The starting design is a helical minibinder of 67 residues, modelled against the ECF RNA polymerase sigma factor SigD from Planctomycetia. All structures and effects here come from computing and comparing predicted complexes; none is measured.

Target sequence: MDATQTRTLQTESARSRAELARNWVKVQPSLMAFVVASTPQFSDAEDLLQDVAAEIAIRYDEYDNSRPFLPWALWIAKIKIADFYRGKRRDRVLFMGEAMDALADACSRVQQLMTEERDLLEYCLDQLTERSRRLLGLRYSDDLKPKQIADELGTSMGSVRVTLSRIRTTLMDCVQKRAAGEANVGN

Starting design: MSRLRRFQRLALALLAGEDDEEDEEAKRRFWAKVLKDLDPEEAEEVAILYAGFPYRIRSYFRSRRRR

The predicted pose of the binder on its target:
Amino acid sequence: MDATQTRTLQTESARSRAELARNWVKVQPSLMAFVVASTPQFSDAEDLLQDVAAEIAIRYDEYDNSRPFLPWALWIAKIKIADFYRGKRRDRVLFMGEAMDALADACSRVQQLMTEERDLLEYCLDQLTERSRRLLGLRYSDDLKPKQIADELGTSMGSVRVTLSRIRTTLMDCVQKRAAGEANVGN
Amino acid sequence: MSRLRRFQRLALALLAGEDDEEDEEAKRRFWAKVLKDLDPEEAEEVAILYAGFPYRIRSYFRSRRRR
Repeated sequence: MDATQTRTLQTESARSRAELARNWVKVQPSLMAFVVASTPQFSDAEDLLQDVAAEIAIRYDEYDNSRPFLPWALWIAKIKIADFYRGKRRDRVLFMGEAMDALADACSRVQQLMTEERDLLEYCLDQLTERSRRLLGLRYSDDLKPKQIADELGTSMGSVRVTLSRIRTTLMDCVQKRAAGEANVGN
Repeated sequence: MSRLRRFQRLALALLAGEDDEEDEEAKRRFWAKVLKDLDPEEAEEVAILYAGFPYRIRSYFRSRRRR
């Protein structure tokens, strides 16, 4: 009895963890975009996303599998964002409620595009020269601003800004071109 | 998808100009210029699309760094 019950609970727990992992992978890009749009600094958004992920895992048994996962995950995120602002400013939390609802709705409306964009963006980043990827890595992975990058490379801040702008434009053109090609393939 | 591709293009335009303005008021004017023809719901969709790009770029490099 106890061994059979333990195996059943372990099997259900393993299935629940696998289901959660699959759902998380599907919504993480959209959920992160929502958290970033709702917070003042990128580092705050990363910390909040960790808190949101933990809360989702803790409360996963409350999730109704017959309903879409993203709206439920966004509801959890709104709670954690409200808690974040409660520690800073009470008036801001009340004001943010309506704005957060609007952003969550927008996030749901563009979810399919963001899912498609993940593969497009990764492909386009792979197509950049190694020099261009290095510069983007300094800007986005190391969180260096153009002045700091210029100091590290021994060049001017203006040169870094121009080069980053060209690289971002190259990414823009690549993503847009592939998005058009993806629409044709999607027949 | 034509509507969403337009929003994607606008979000990428915001990304392309990300470092051009250091002044918060100048950044606000740049955003207003890019989004001038959008209603509030459309502007929110573009903002969400934009917010995802810096994080996706960062995540790309983090995953490859472990390799």

The binder's third helix supplies most of the interface. Its Ile48 and Leu49 lie on a nonpolar patch that includes target Leu103, Val110 and Met114, while its far end carries aromatic side chains and arginines that pair with acidic target residues. The first helix runs past target Gln176 and Met172 toward Arg139 and Arg168. Each variant introduces substitutions into the current lead, the best binder so far, and is compared with it.

## Variant 1: Arg62Ser

Arg62, late in the binder's third helix, forms a salt bridge with target Glu46. Replacing it with serine is predicted to be harmful. Ser62 makes no lasting contact, and the likely cost is the charge pair, which a short, neutral side chain cannot supply.

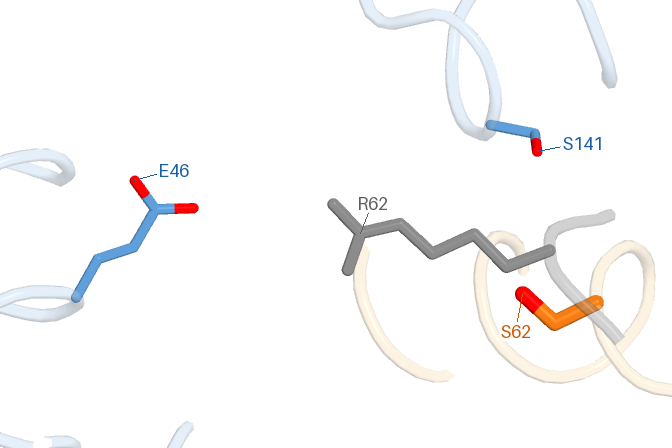
Arg62Ser near target Glu46 and Ser141, with the old side chain gray, the new one orange and target residues blue. These views use one predicted model apiece and draw its polar contacts as dashes; only those that persist from model to model count as bonds in the text.

## Variant 2: Gln8Gly

In the first helix, Gln8 rests against target Glu117 and hydrogen bonds to it. Glycine here is predicted to be harmless, though no improvement, so the current lead stays. Gly8 has no steady partner, which suggests that the bond is dispensable or that new contacts elsewhere, such as binder Leu12 with target Arg168, compensate.

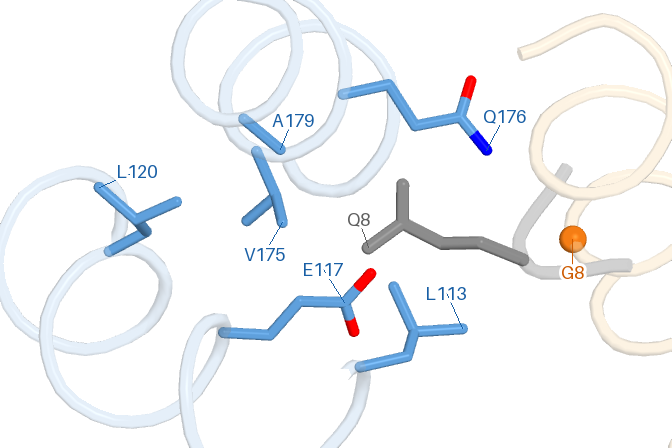
Gln8Gly among target residues including Leu113, Glu117 and Gln176.

## Variant 3: Glu18Tyr + Ala51Trp

Glu18 in the first helix pairs with target Arg139 and hydrogen bonds to Tyr140. Ala51 in the third sits against target Ala33, Val36 and Ala37. The predicted effect of the two substitutions is negative. Tyr18 loses both partners, and Trp51 reaches only the residues that alanine already touched. Lost charge pairing or crowding by the large ring could be responsible.

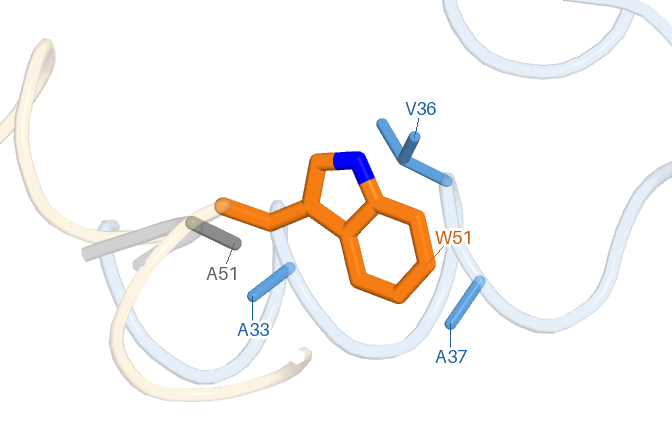
Ala51Trp beside target Ala33, Val36 and Ala37.

## Variant 4: Leu12Gln + Ile48Leu

Leu12 in the first helix touches target Met172 and Gln176, while Ile48 in the third nestles among target Ala33, Leu103, Cys107 and Met114. This pair is predicted to be harmful. The binder shifts, with Gln12 hydrogen bonding to target Thr169 and the Ser165 backbone, and Leu48 touching target Val110 and Met114. Isoleucine's branching may fit the patch better, but neither substitution is tested alone.

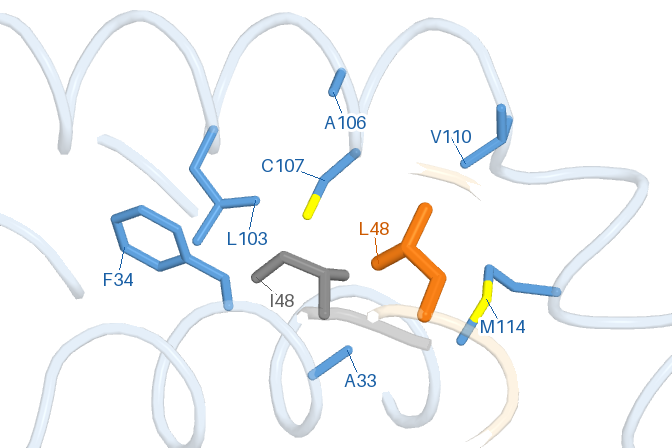
Ile48Leu with target residues including Ala33, Leu103, Cys107, Val110 and Met114.

## Variant 5: Ala16Lys + Asp19Glu

Near the end of the first helix, Ala16 grazes target Ser165, Arg168 and Thr169. Binder Asp19 forms salt bridges with target Arg139 and Arg168, touches Pro146, and bonds through its backbone to Arg161. Together the substitutions have a negative predicted effect. Lys16 stays at the margin, and Glu19 keeps a salt bridge only to target Arg139. The longer acid may fit poorly, or lysine may be unwelcome near the target's arginines.

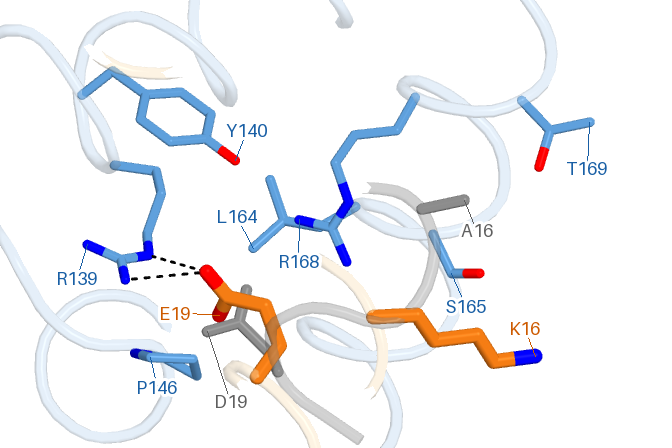
Ala16Lys + Asp19Glu near target Arg139, Pro146, Ser165 and Arg168.

## Variant 6: Asp19Gly

This time Asp19, the binder's link to target Arg139 and Arg168, changes alone. The substitution is predicted to be harmful. Gly19 holds on to nothing, supporting the inference that an acid is valuable at this basic site. Glycine's flexibility may also loosen the helix end.

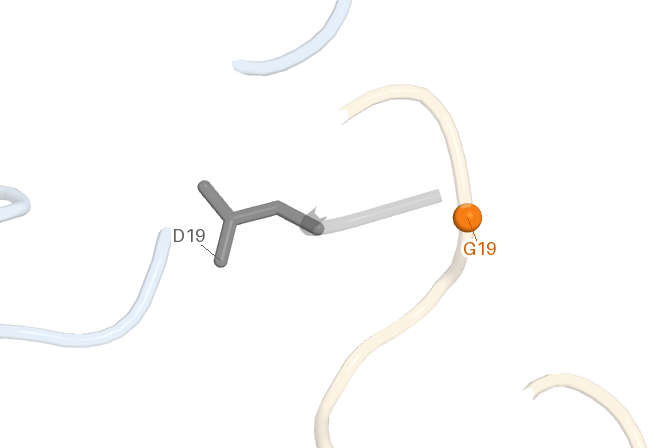
Asp19Gly, with the old binder laid onto the new pose and no target residue close enough to draw.

## Variant 7: Ile57Val

Ile57 in the third helix leans on target Tyr140. Shortening it to valine has a neutral predicted effect, and the current lead is retained. Although the pose shifts, Val57 still meets the same ring, so isoleucine's extra carbon seems unnecessary.

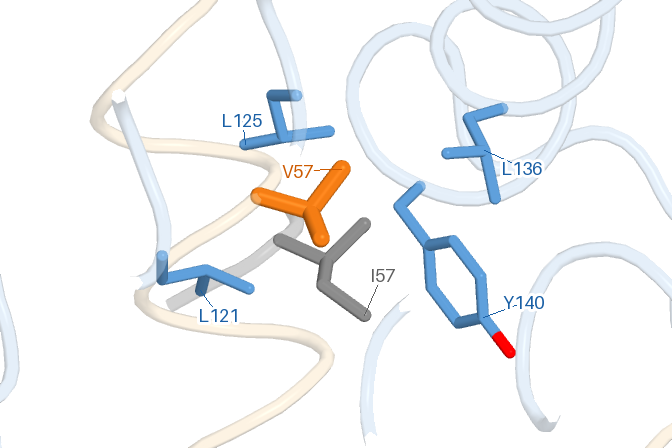
Ile57Val among target Leu121, Leu125, Leu136 and Tyr140.

## Variant 8: Leu49Arg

Binder Leu49, in the third helix, covers target Val110, Leu113 and Met114. Arginine in its place is predicted to be harmful. The binder moves, and Arg49 only brushes target Glu117 and Ala179. A charged group is costly to bury, which probably explains why it leaves the nonpolar patch.

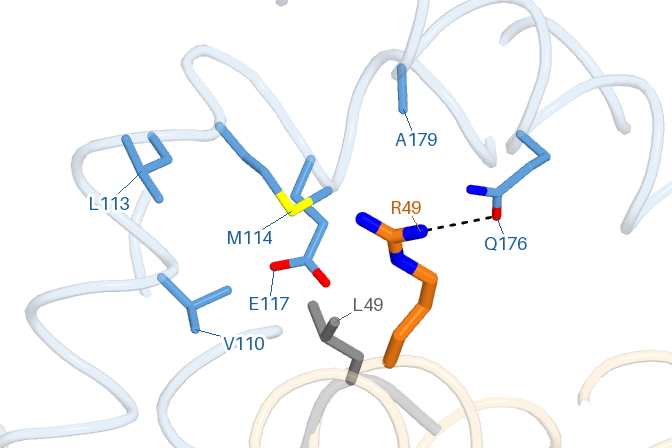
Leu49Arg with target residues including Val110, Leu113, Met114 and Glu117.

## Variant 9: Glu18Arg + Arg56Lys

Binder Glu18 engages target Arg139 and Tyr140. Arg56, in the third helix, hydrogen bonds to the backbone of target Met114 and Arg118 and lies along Arg118 and Leu121. The predicted effect is negative. Arg18 finds no stable partner, while Lys56 stays on target Leu121 but trades the backbone bonds for a salt bridge to Glu117. Either charge repulsion at position 18 or the loss of arginine's branched hydrogen bonding group at 56 could account for this.

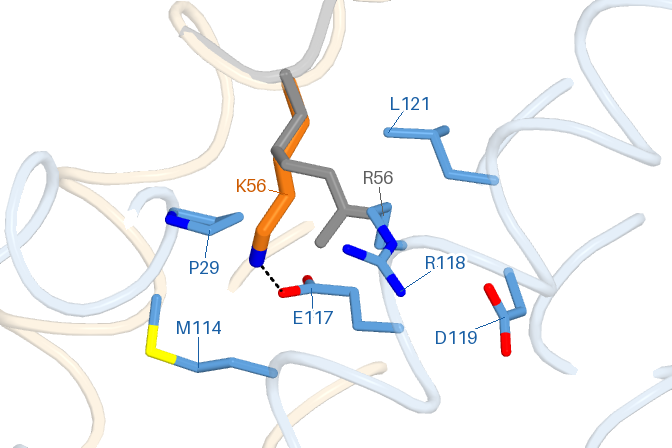
Arg56Lys near target Met114, Glu117, Arg118 and Leu121.

## Variant 10: Arg9Asp + Glu45Gln

Arg9 in the first helix touches target Gln176. Glu45 in the third lies against target Ala106, Arg109 and Val110, forming a salt bridge with the arginine. Changing both is predicted to be harmless, without displacing the current lead. In the shifted pose neither new residue keeps a contact, so this salt bridge appears not to be essential.

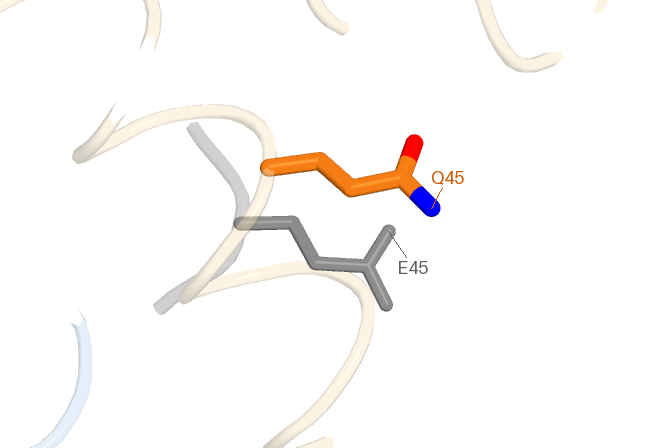
Glu45Gln, with the old binder overlaid on the new pose and no target residue within drawing range.

## Variant 11: Glu22Asp + Glu45Trp

Glu22, in a binder loop, skims target Met157 and Arg161, and Glu45 again starts out paired with target Arg109. This combination is predicted to be harmful. Asp22 has no steady contact, and Trp45 settles on target Val110 and Leu113 as the pose shifts. Since the previous variant tolerates losing the salt bridge, tryptophan's bulk or the loop substitution is a likelier cause.

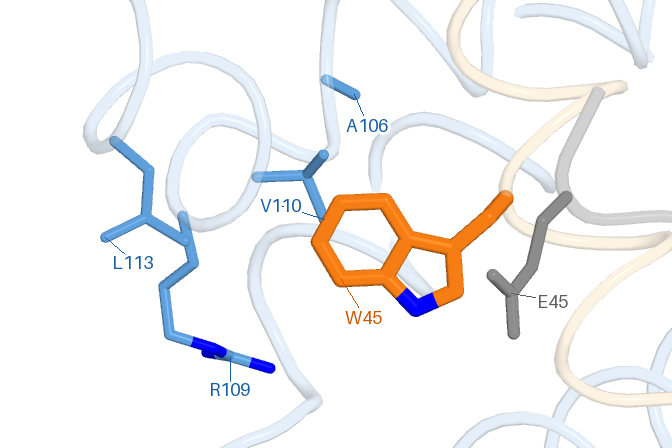
Glu45Trp beside target Ala106, Arg109, Val110 and Leu113.

## Variant 12: Asp19Trp + Ile48Lys

Binder Asp19 bridges target Arg139 and Arg168, and binder Ile48 fills the patch around target Leu103 and Cys107. The predicted effect is strongly negative. The variant cannot be placed reliably on the target, so its contacts are unknown. Plausibly, removing the acid while putting a charge into a nonpolar site undoes two anchors at once.

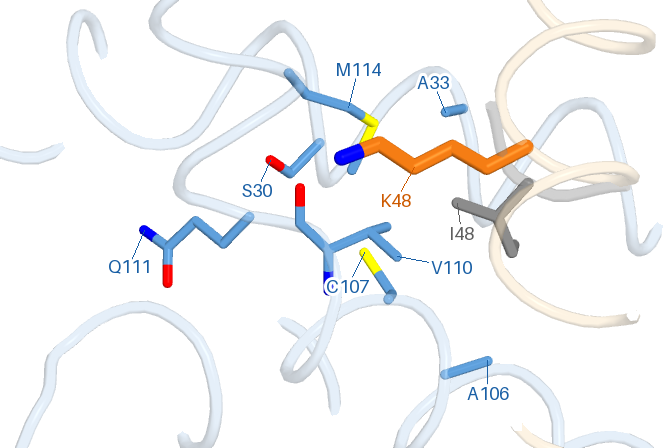
Ile48Lys, with the variant laid onto the earlier design's pose, near target Ala33, Cys107, Val110 and Met114.

## Variant 13: Leu4Phe + Glu45Leu

Leu4, early in the first helix, lightly touches target Val110 and Leu113, next to where binder Glu45 meets target Ala106, Arg109 and Val110. These substitutions are predicted to be harmful. With the binder repositioned, Phe4 just reaches target Glu117, and Leu45 retains only target Val110. Position 45 may suit polar side chains better than large nonpolar ones, though Phe4 could share the blame.

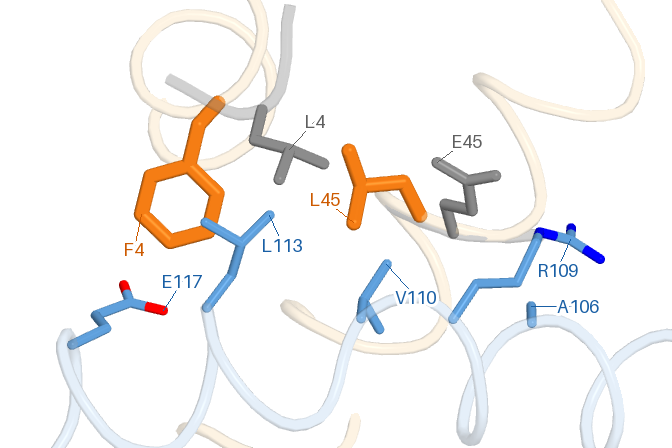
Leu4Phe + Glu45Leu with target Ala106, Arg109, Val110, Leu113 and Glu117.

## Variant 14: Arg5Asp + Gln8Arg

From the first helix, Arg5 hydrogen bonds to the backbone of target Ala179, and Gln8 bonds to target Glu117. The predicted effect is negligible, leaving the current lead in place. Asp5 grazes target Gln176, while Arg8 lies along target Met172 and Gln176. This stretch of the binder seems able to exchange partners at little cost.

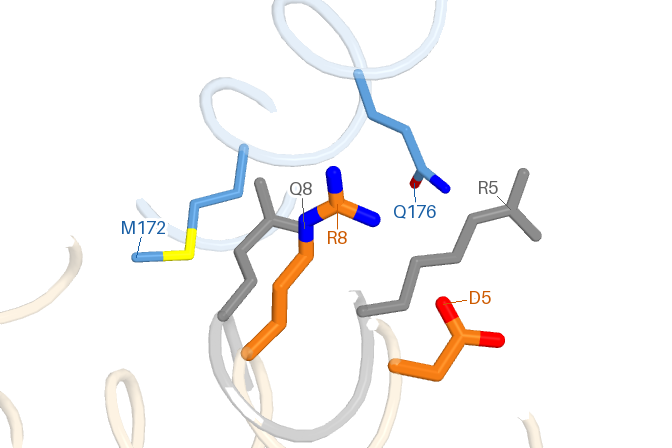
Arg5Asp + Gln8Arg near target Met172 and Gln176, with the old binder laid onto the new pose.

## Variant 15: Glu44Ala + Leu49Phe

In the third helix, Glu44 touches target Ala102 and Leu103, and binder Leu49 covers target Val110, Leu113 and Met114. The pair is predicted to be helpful and becomes the current lead. The pose shifts, placing Ala44 against target Leu103 and Ala106 and Phe49 against target Met172, while binder Asp20 gains a salt bridge to target Arg161. Alanine may suit its nonpolar neighbours better than an acid does, and phenylalanine offers more hydrophobic surface, but their contributions cannot be separated.

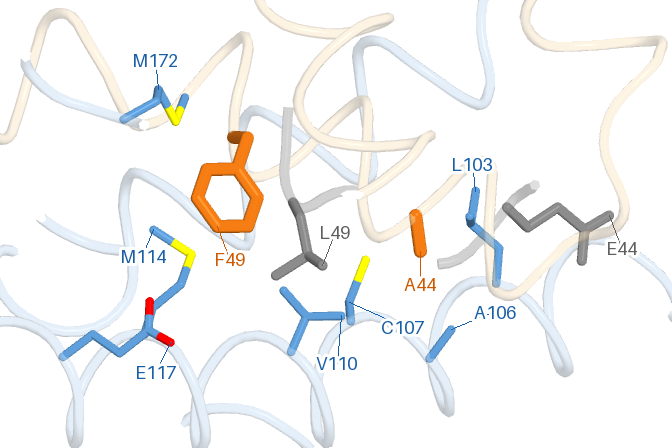
Glu44Ala + Leu49Phe among target residues including Leu103, Ala106, Met114 and Met172.

## Variant 16: Glu21Trp + Tyr55Ala

In the current lead, which now carries Ala44 and Phe49, loop residue Glu21 has no regular partner, and Tyr55 in the third helix only brushes target Gln28. Replacing both is predicted to be harmless, and they are not carried forward. Neither Trp21 nor Ala55 engages the target, so there is probably little lost or gained in this pose.

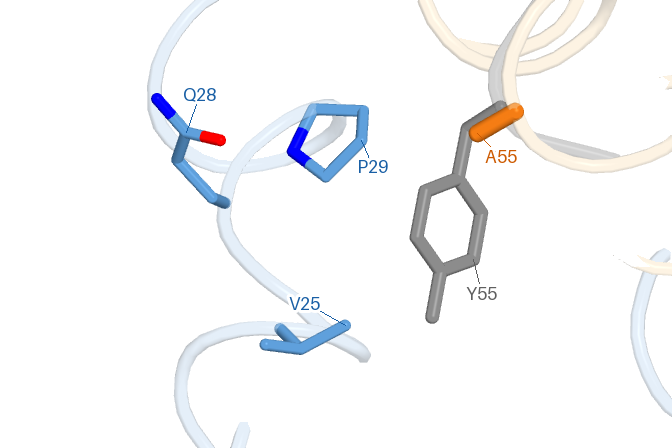
Tyr55Ala near target Val25, Gln28 and Pro29.

## Variant 17: Arg58Tyr

Arg58, in the current lead's third helix, forms a salt bridge with target Asp143 and hydrogen bonds to the backbone of target Tyr140. The predicted effect of tyrosine is positive, and the substitution is kept. Tyr58 rests on target Phe42 and Glu46 and hydrogen bonds to the latter. A ring with a polar tip plausibly suits this mixed aromatic and acidic surface. The accompanying shift may also help, as binder Arg9 gains a salt bridge to target Asp173.

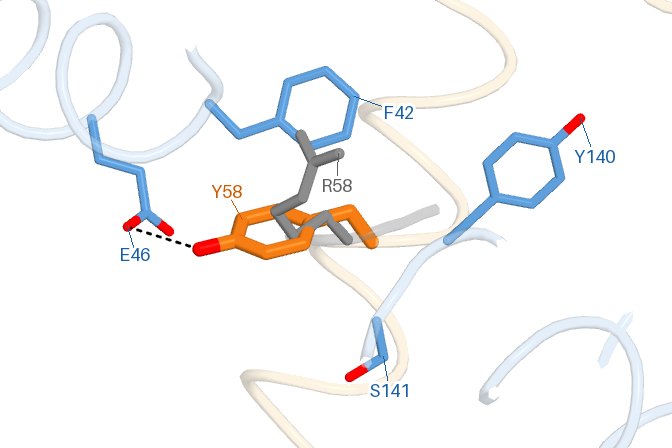
Arg58Tyr with target Phe42, Glu46, Tyr140 and Ser141, the old binder laid onto the new pose.

## The final design and what the target wants

The best design overall is variant 17, carrying Glu44Ala + Leu49Phe + Arg58Tyr. Relative to the start, their combined predicted effect is strongly positive, and the interface is modelled with confidence.

Final design: MSRLRRFQRLALALLAGEDDEEDEEAKRRFWAKVLKDLDPEEAAEVAIFYAGFPYRIYSYFRSRRRR

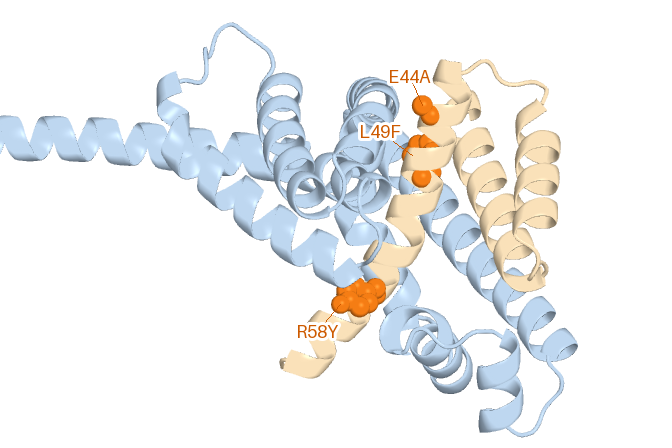
The whole final complex, with the target pale blue, the binder pale orange and the side chains that differ from the start as orange spheres.

The predictions favor a hydrophobic core on the binder's third helix. In the final pose, Ile48 fits against target Ala33, Leu103 and Cys107, and Phe49 covers target Val110, Leu113 and Met114. Phenylalanine there is favored together with a small alanine at 44, and tyrosine is preferred to arginine at 58. Binder Phe53, Tyr60 and Phe61 also make broad contacts, although no variant tests them.

Around this core, the predictions favor aspartate at binder position 19, facing target Arg139 and Arg168, and arginine at 62, facing target Glu46. Binder Arg56 also seems worth keeping, on the weaker evidence of a paired substitution. Positions 5, 8, 9 and 57 tolerate the changes tried. So do 21 and 55 in an earlier pose, but Tyr55 contacts much more of the target in the final one.

The predictions argue most clearly against placing a charge in the nonpolar patch or stripping the charged side chains from positions 19 and 62. More tentatively, since these come only in pairs, they disfavor replacing Ile48 or Glu18 and putting large hydrophobic residues at 45 or 51.